The target is phosphoenolpyruvate--glycerone phosphotransferase from Mycoplasmatota.

Target sequence: MVNILIISHSQNLAKGVFELASEMKSSDFKFEYLGGTKEGKIGSDGDVVSQKIQSLITDNNELLIIADLGSSIMNSEMAIDFDLDDEQKKRVILAKTPFVESALISVVQAGFATSVKELYTMLLNEFPEIK

Starting minibinder: SELEEAIEEFEELARSLAGSDEAGFAAFLVRIVRRLLKQAKEKGFDEERVLRVIERMVPVLKKAKEESQ

Co-folded model of the target and the binder:
């Protein structure tokens, strides 16, 4: 399956986007979110991000990560680069497309995608990558 | 069919939001649905699964319509 993780440095932003997108989820893939630090402050906890990513790629599952800003992106990149082996890295993509729109499109499309690469290609048909 | 009826309901709701503050959101959801329908035709997606997605999106537009009034 292709699973989806949204990550924001704000708990309220991540939860709000998660709740809206979840209303359009109809397939059995995993859709989860992280927002803020463990203490509920603005930011991201790299260890929490890494553990969540690894949990979502078990059983040969693939993962699209949608991150909003700053430390959410950096912690996702660090987890991918340093905490995953080469086989796991092939199954994970960090989206470089707009946060809210990516979450909404991906939740609708993920159950119909055969790979994370196919799912991300669907996003790239709608939006150019953001640096 | 149920799918055609769901599509018509969805699109009618989206049209009812034209000219409101939610018109951009409604147009975005219409684009998502139209993309899904194109892929369903090209790749032979199960129509019941497509119907379930559209049925989940209809209440989202209904809430947007209530909030725009």
């Amino acid at each position: 399956m292709v699973n989806i993780l949204i990550i924001s440095h704000s708990q309220n932003l991540a939860k709000g986007v998660f709740e809206l997108a979840s209303e359009m989820k109809s397939s059995d893939f995993k859709f989860e979110y992280l927002g803020g630090t463990k203490e509920g402050k603005i930011g991201s906890d790299g260890d929490v991000v890494s553990q969540k990513i690894q949990s979502l790629i078990t059983d040969n599952n693939e993962l699209l990560i949608i991150a909003d800003l700053g430390s959410s992106i950096m912690n996702s990149e660090m987890a991918i680069d340093f905490d995953l082996d080469d086989e796991q890295k092939k199954r994970v993509i960090l989206a470089k497309t707009p946060f809210v729109e990516s979450a909404l499109i991906s939740v609708v499309q993920a159950g119909f995608a055969t790979s994370v690469k196919e799912l991300y290609t669907m996003l790239l048909n709608e939006f150019p990558e953001i640096k | 069919s149920e799918l055609e009826e769901a599509i018509e309901e969805f699109e009618e709701l989206a049209r009812s939001l034209a000219g409101s503050d939610e018109a951009g959101f409604a147009a975005f959801l219409v684009r998502i649905v139209r993309r899904l329908l194109k892929q369903a035709k090209e790749k032979g997606f199960d129509e019941e699964r497509v119907l379930r997605v559209i049925e989940r999106m209809v209440p989202v537009l209904k809430k947007a319509k209530e909030e725009s009034q």

Every structure here is computed, and every effect on binding is a model's judgement of the predicted interface, not a measurement.

## Trial 1: p.Val53Ala

The edit p.Val53Ala, in helix 3 of the binder, makes predicted binding stronger. Valine touches target Val108 and Phe112, whereas alanine reaches only Phe112. Nearby, binder Val50 leaves target Phe112, and binder Arg56 trades a hydrogen bond to the target's Ser22 backbone for contact with Ser26. The smaller side chain may let the helix settle differently. This design becomes the baseline.

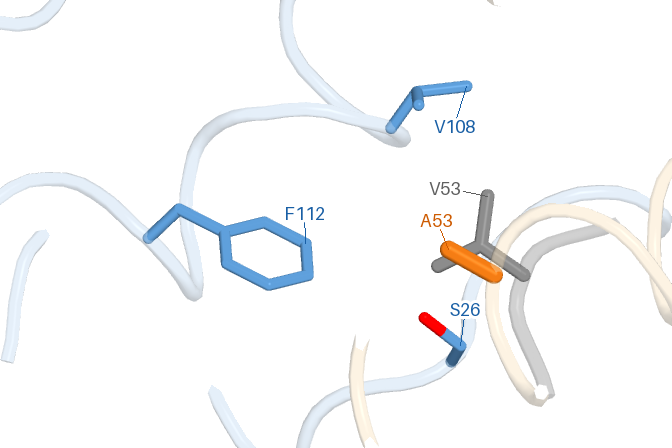
The p.Val53Ala site, with the old side chain in gray, the new one in orange, and target Ser26, Val108 and Phe112 in blue. These views use one predicted model apiece and draw its polar contacts as dashes; some don't hold up in repeat predictions, and the text doesn't count them.

## Trial 2: p.Ile32Ser and p.Lys63Ala

With p.Ile32Ser in helix 2 and p.Lys63Ala in helix 3, predicted binding is much weaker. In the baseline, Ile32 rests against target Ile105 and Val108, and Lys63 forms a salt bridge with target Glu23. The variant cannot be placed reliably. Serine is small and polar for a hydrophobic patch, and alanine cannot pair with a charge, so either edit could be responsible. Both are dropped.

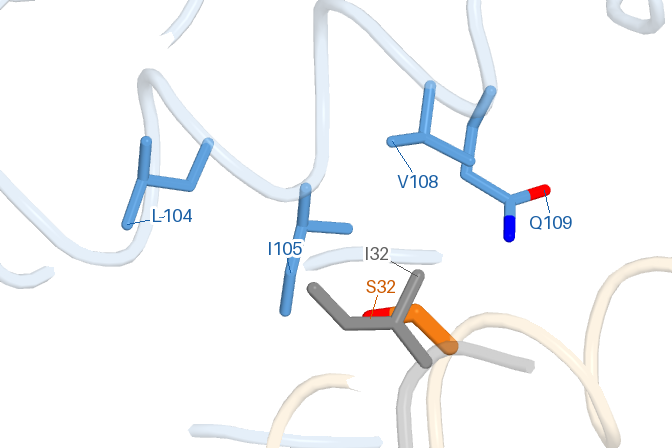
The p.Ile32Ser site with target Leu104, Ile105, Val108 and Gln109.

## Trial 3: p.Leu36Ile and p.Arg56Lys

Pairing p.Leu36Ile in helix 2 with p.Arg56Lys in helix 3 weakens predicted binding, so the baseline stands. Leu36 ordinarily meets target Phe112, while Arg56 lies against target Met24 and Ser26 and hydrogen-bonds to the backbone of Glu23 and Lys25. Both edits preserve chemical class but alter shape: isoleucine branches nearer the backbone, and lysine lacks arginine's broad hydrogen-bonding tip. The variant's position is uncertain, leaving the cause unresolved.

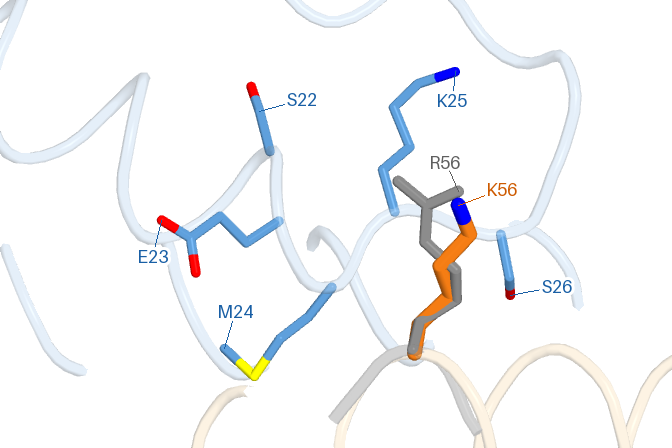
The p.Arg56Lys site with target residues Ser22 through Ser26.

## Trial 4: p.Leu29Gly

Predicted binding is far weaker after p.Leu29Gly in helix 2. Leu29 sits against target Met24, and without it no dependable bound arrangement emerges. Glycine removes the hydrophobic side chain and also tends to destabilize helices, so the cost may lie in both packing and folding. Leucine stays.

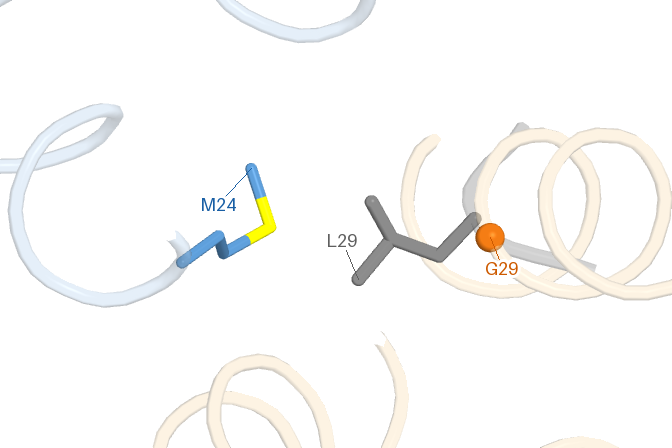
The p.Leu29Gly variant laid onto the baseline pose, with target Met24.

## Trial 5: p.Arg35Tyr and p.Arg49Lys

The edits p.Arg35Tyr in helix 2 and p.Arg49Lys in helix 3 give weaker predicted binding. Tyrosine gives up a salt bridge with target Glu126, instead touching target Gln109, Met122, Asn125 and Glu126 and hydrogen-bonding to Asn125. Lys49 preserves arginine's hydrogen bond to the target's Gly111 backbone and its contact with Phe112. Elsewhere, binder Val50 regains target Phe112, while binder Gln39 loses target Met122. A wider spread of contacts need not improve an interface, and neither edit is kept.

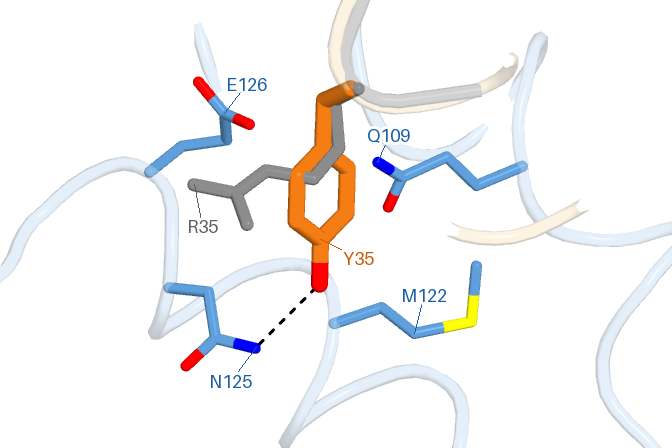
The p.Arg35Tyr site with target Gln109, Met122, Asn125 and Glu126.

## Trial 6: p.Phe25Gln and p.Phe28Leu

Two helix 2 edits, p.Phe25Gln and p.Phe28Leu, leave predicted binding weaker. Phe25 covers target Leu20, and Phe28 spans target Glu101, Leu104 and Ile105. A polar glutamine and a smaller leucine plausibly cover this largely hydrophobic surface less well, although their contacts cannot be assigned with confidence. The baseline retains both rings.

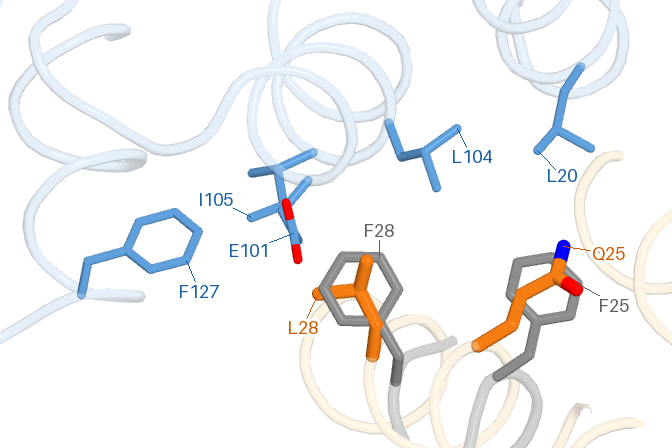
The p.Phe25Gln and p.Phe28Leu sites with target Leu20, Glu101, Leu104, Ile105 and Phe127.

## Trial 7: p.Ile32Tyr and p.Arg56Tyr

Combining p.Ile32Tyr with p.Arg56Tyr makes predicted binding much weaker, and the variant has no clear placement. Tyrosine may be too bulky for the space Ile32 occupies beside target Ile105 and Val108. At position 56, its rigid ring may fit poorly where arginine reaches along target Glu23 through Ser26. Both edits are discarded.

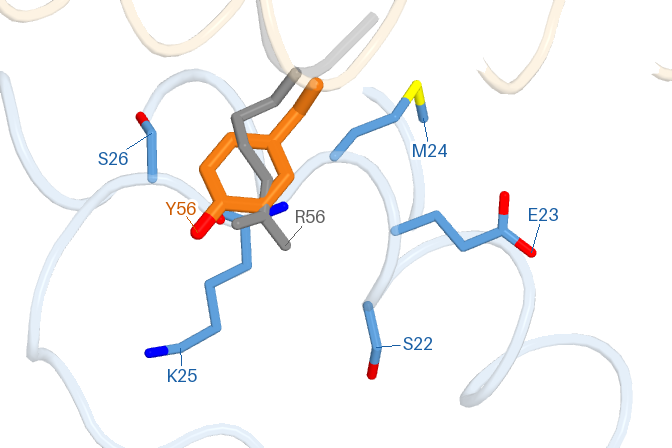
The p.Arg56Tyr site, with the variant laid onto the baseline pose beside target Ser22 through Ser26.

## Trial 8: p.Phe45Lys and p.Lys63Arg

When p.Phe45Lys accompanies p.Lys63Arg, predicted binding weakens sharply. Phe45, in the loop between helices 2 and 3, leans on target Phe112, while Lys63 pairs with target Glu23. Arginine could in principle keep that salt bridge, which makes the lost ring the likelier problem. The edits are not separated, however, and the new geometry is unreliable. The baseline is unchanged.

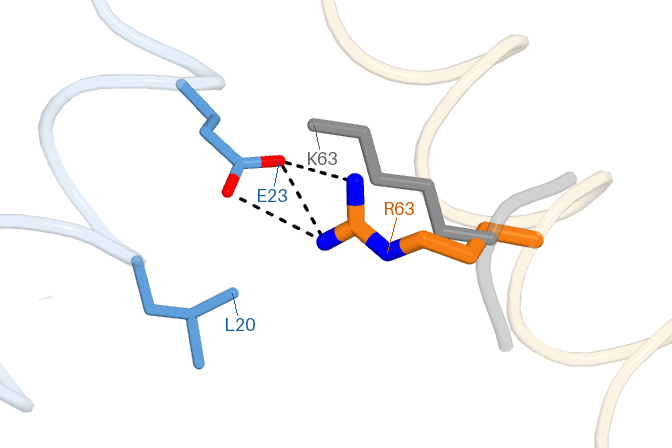
The p.Lys63Arg site with target Leu20 and Glu23.

## Trial 9: p.Phe25Trp and p.Lys63Tyr

Weaker predicted binding follows p.Phe25Trp and p.Lys63Tyr, and neither is adopted. Tryptophan may crowd target Leu20, which Phe25 already touches, and tyrosine lacks the charge that pairs Lys63 with target Glu23. Without a trustworthy model of the complex, both explanations remain tentative.

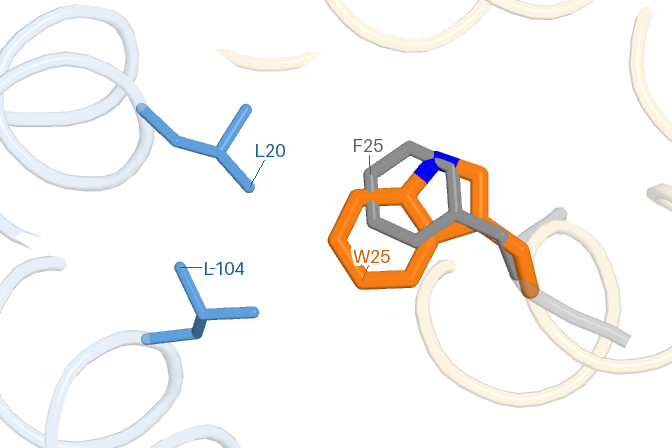
The p.Phe25Trp site with target Leu20 and Leu104.

## Trial 10: p.Phe45Tyr and p.Arg56Lys

Together, p.Phe45Tyr and p.Arg56Lys make predicted binding much stronger. Tyr45 keeps an aromatic ring against target Phe112. Lys56 still touches target Met24 and Ser26 but lacks arginine's hydrogen bonds to the target backbone, and binder Val50 returns to target Phe112. These contacts do not readily explain so large a gain.

The same p.Arg56Lys edit appears in trial 3 with the opposite outcome. This suggests that its partner matters: Ile36 may hurt, Tyr45 may help, or both. Tyr45 and Lys56 join Ala53 in the baseline.

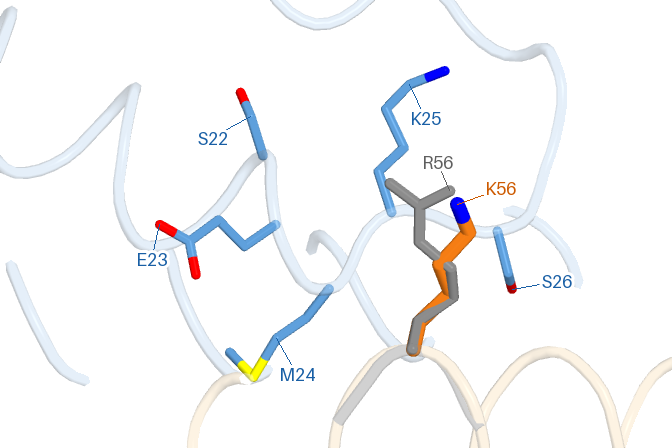
The p.Arg56Lys site beside target Ser22, Glu23, Met24, Lys25 and Ser26.

## Trial 11: p.Phe28Arg and p.Ala53Leu

With p.Phe28Arg and p.Ala53Leu, predicted binding is far weaker. Arg28 keeps target Ile105 but leaves Glu101 and Leu104 for Phe127 and Glu126, forming a salt bridge and a backbone hydrogen bond with the latter. Leu53 reaches target Val108 as well as Phe112. Among other shifts, binder Leu29, Ile32 and Gln39 lose target Met24, Val108 and Met122, respectively. The new polar bonds apparently cannot offset the disturbed hydrophobic packing, and the baseline holds.

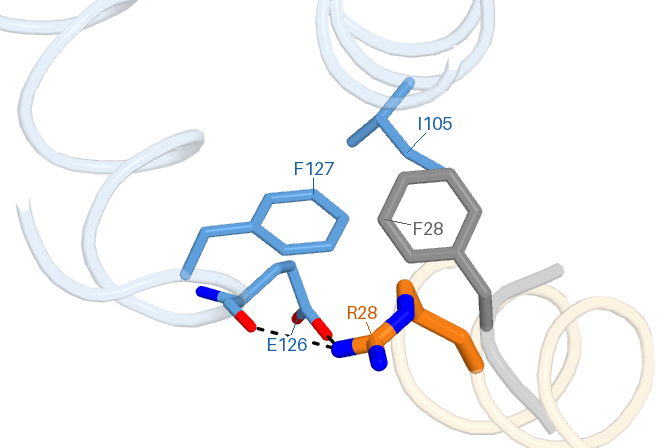
The p.Phe28Arg site, with the old binder laid onto the new pose beside target Ile105, Glu126 and Phe127.

## Trial 12: p.Arg35Ser and p.Lys65Leu

The pair p.Arg35Ser and p.Lys65Leu leaves predicted binding about the same. Serine exchanges the salt bridge to target Glu126 for a hydrogen bond to target Gln109. Perhaps in compensation, binder Arg31 gains a hydrogen bond to the target's Glu126 backbone, while binder Phe28 and Ile32 pick up target Phe127 and Leu104, respectively. Position 65, in helix 3, makes no lasting target contact in either form. Neither edit is carried forward.

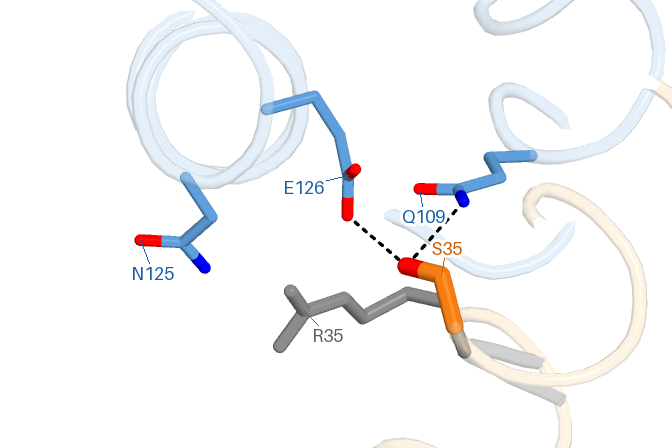
The p.Arg35Ser site with target Gln109, Asn125 and Glu126.

## Trial 13: p.Val50Ile and p.Lys56Leu

In helix 3, p.Val50Ile and p.Lys56Leu greatly weaken predicted binding and leave the binder's placement in doubt. Val50 already meets target Phe112, so an extra carbon may crowd it. Branched, nonpolar leucine may also be a poor substitute for the long, flexible lysine beside target Met24 and Ser26. Both edits are set aside.

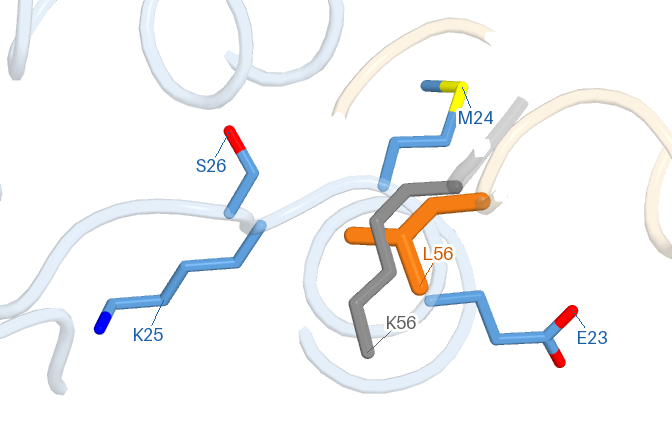
The p.Lys56Leu site, with the variant laid onto the baseline pose beside target Glu23 through Ser26.

## Trial 14: p.Glu5Arg

Predicted binding is essentially unchanged by p.Glu5Arg in helix 1. Neither side chain makes sustained contact with the target, which probably explains why even a charge reversal matters so little. The baseline keeps Glu5.

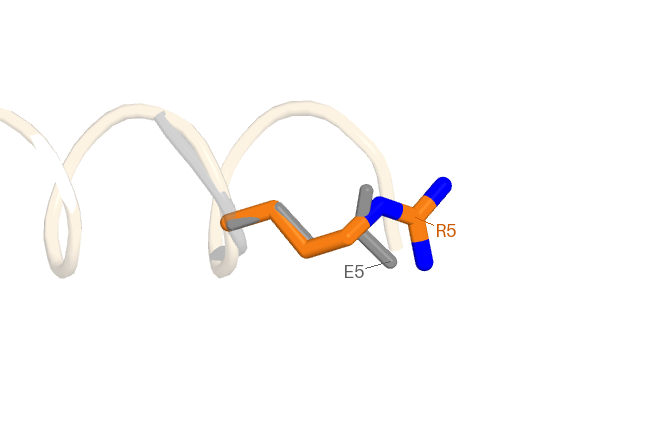
The p.Glu5Arg site, with no target residue near enough to draw.

## Trial 15: p.Phe28Pro and p.Arg49Val

Introducing p.Phe28Pro and p.Arg49Val makes predicted binding much weaker, with no convincing bound arrangement. Proline removes the ring that covers target Glu101, Leu104 and Ile105 and may distort helix 2. Valine's side chain cannot reproduce the hydrogen bond from Arg49 to the target's Gly111 backbone and may fall short of Phe112. Either could account for the loss, and both are rejected.

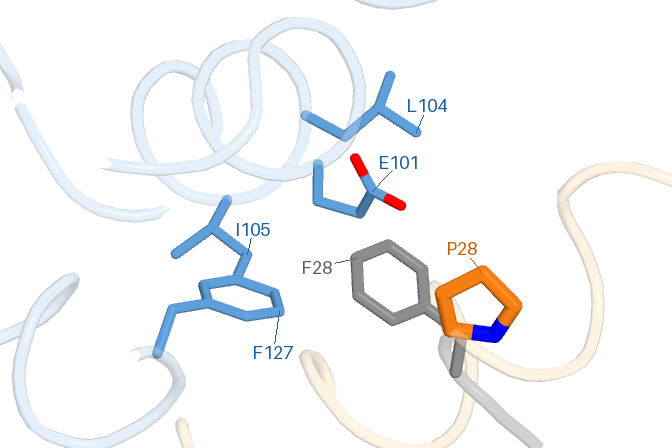
The p.Phe28Pro site, with the variant laid onto the baseline pose beside target Glu101, Leu104, Ile105 and Phe127.

## Trial 16: p.Arg35Ser and p.Pro59Gly

Combining p.Arg35Ser with p.Pro59Gly yields stronger predicted binding. Ser35 hydrogen-bonds to target Glu126 in place of the salt bridge, and binder Arg31 gains a hydrogen bond to that residue's backbone. Binder Phe25 and Ile32 add contacts with target Met24 and Leu104, respectively.

Neither residue at position 59 holds a steady target contact. Because Ser35 brings no net gain alongside Leu65 in trial 12, removing proline may help by relaxing helix 3, although that edit is never tested alone. Both edits are kept.

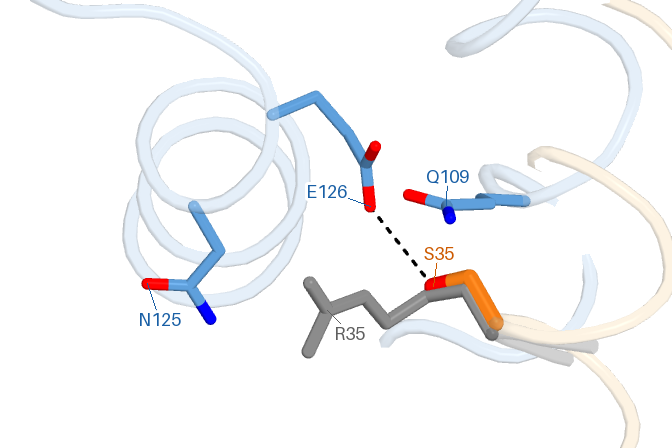
The p.Arg35Ser site beside target Gln109, Asn125 and Glu126.

## The resulting design

The best design overall carries p.Arg35Ser, p.Phe45Tyr, p.Val53Ala, p.Arg56Lys and p.Pro59Gly. Its interface is modelled with confidence, and its predicted binding is much stronger than that of the starting design.

Final sequence: SELEEAIEEFEELARSLAGSDEAGFAAFLVRIVRSLLKQAKEKGYDEERVLRAIEKMVGVLKKAKEESQ

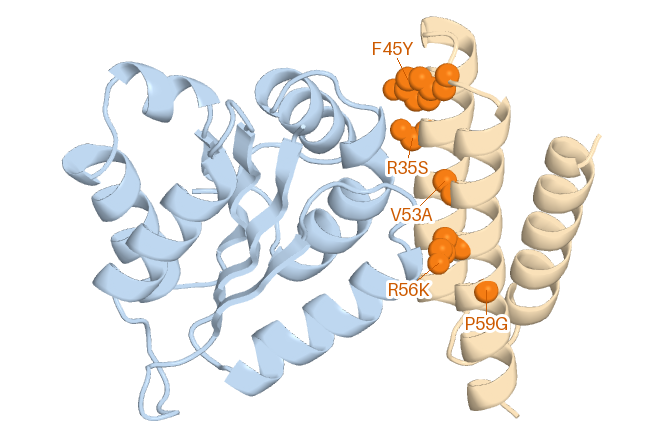
The whole final complex, with the target in pale blue, the binder in pale orange and side chains that differ from the start as orange spheres.

## What the target wants from a binder

The predictions favor closely fitted hydrophobic side chains on binder helix 2: Phe25 and Leu29 against target Met24, and Phe28 and Ile32 across the target patch of Leu104, Ile105 and Val108. Around target Phe112, they favor binder Leu36, an aromatic ring at 45 and a small alanine at 53, with Arg49 bonding to the neighboring target backbone.

Polar side chains complete the favored interface. Binder Arg31, Lys43 and Lys63 form salt bridges with target Glu126, Glu118 and Glu23, respectively. Binder position 35 accommodates a small hydrogen-bonding residue, and position 56 appears to suit a long, flexible, positive one.

The predictions argue against glycine at binder position 29. Less certainly, because the evidence comes from paired edits, they also argue against polar or charged residues at the hydrophobic positions, proline at 28, and extra bulk at 25, 32, 50 or 53.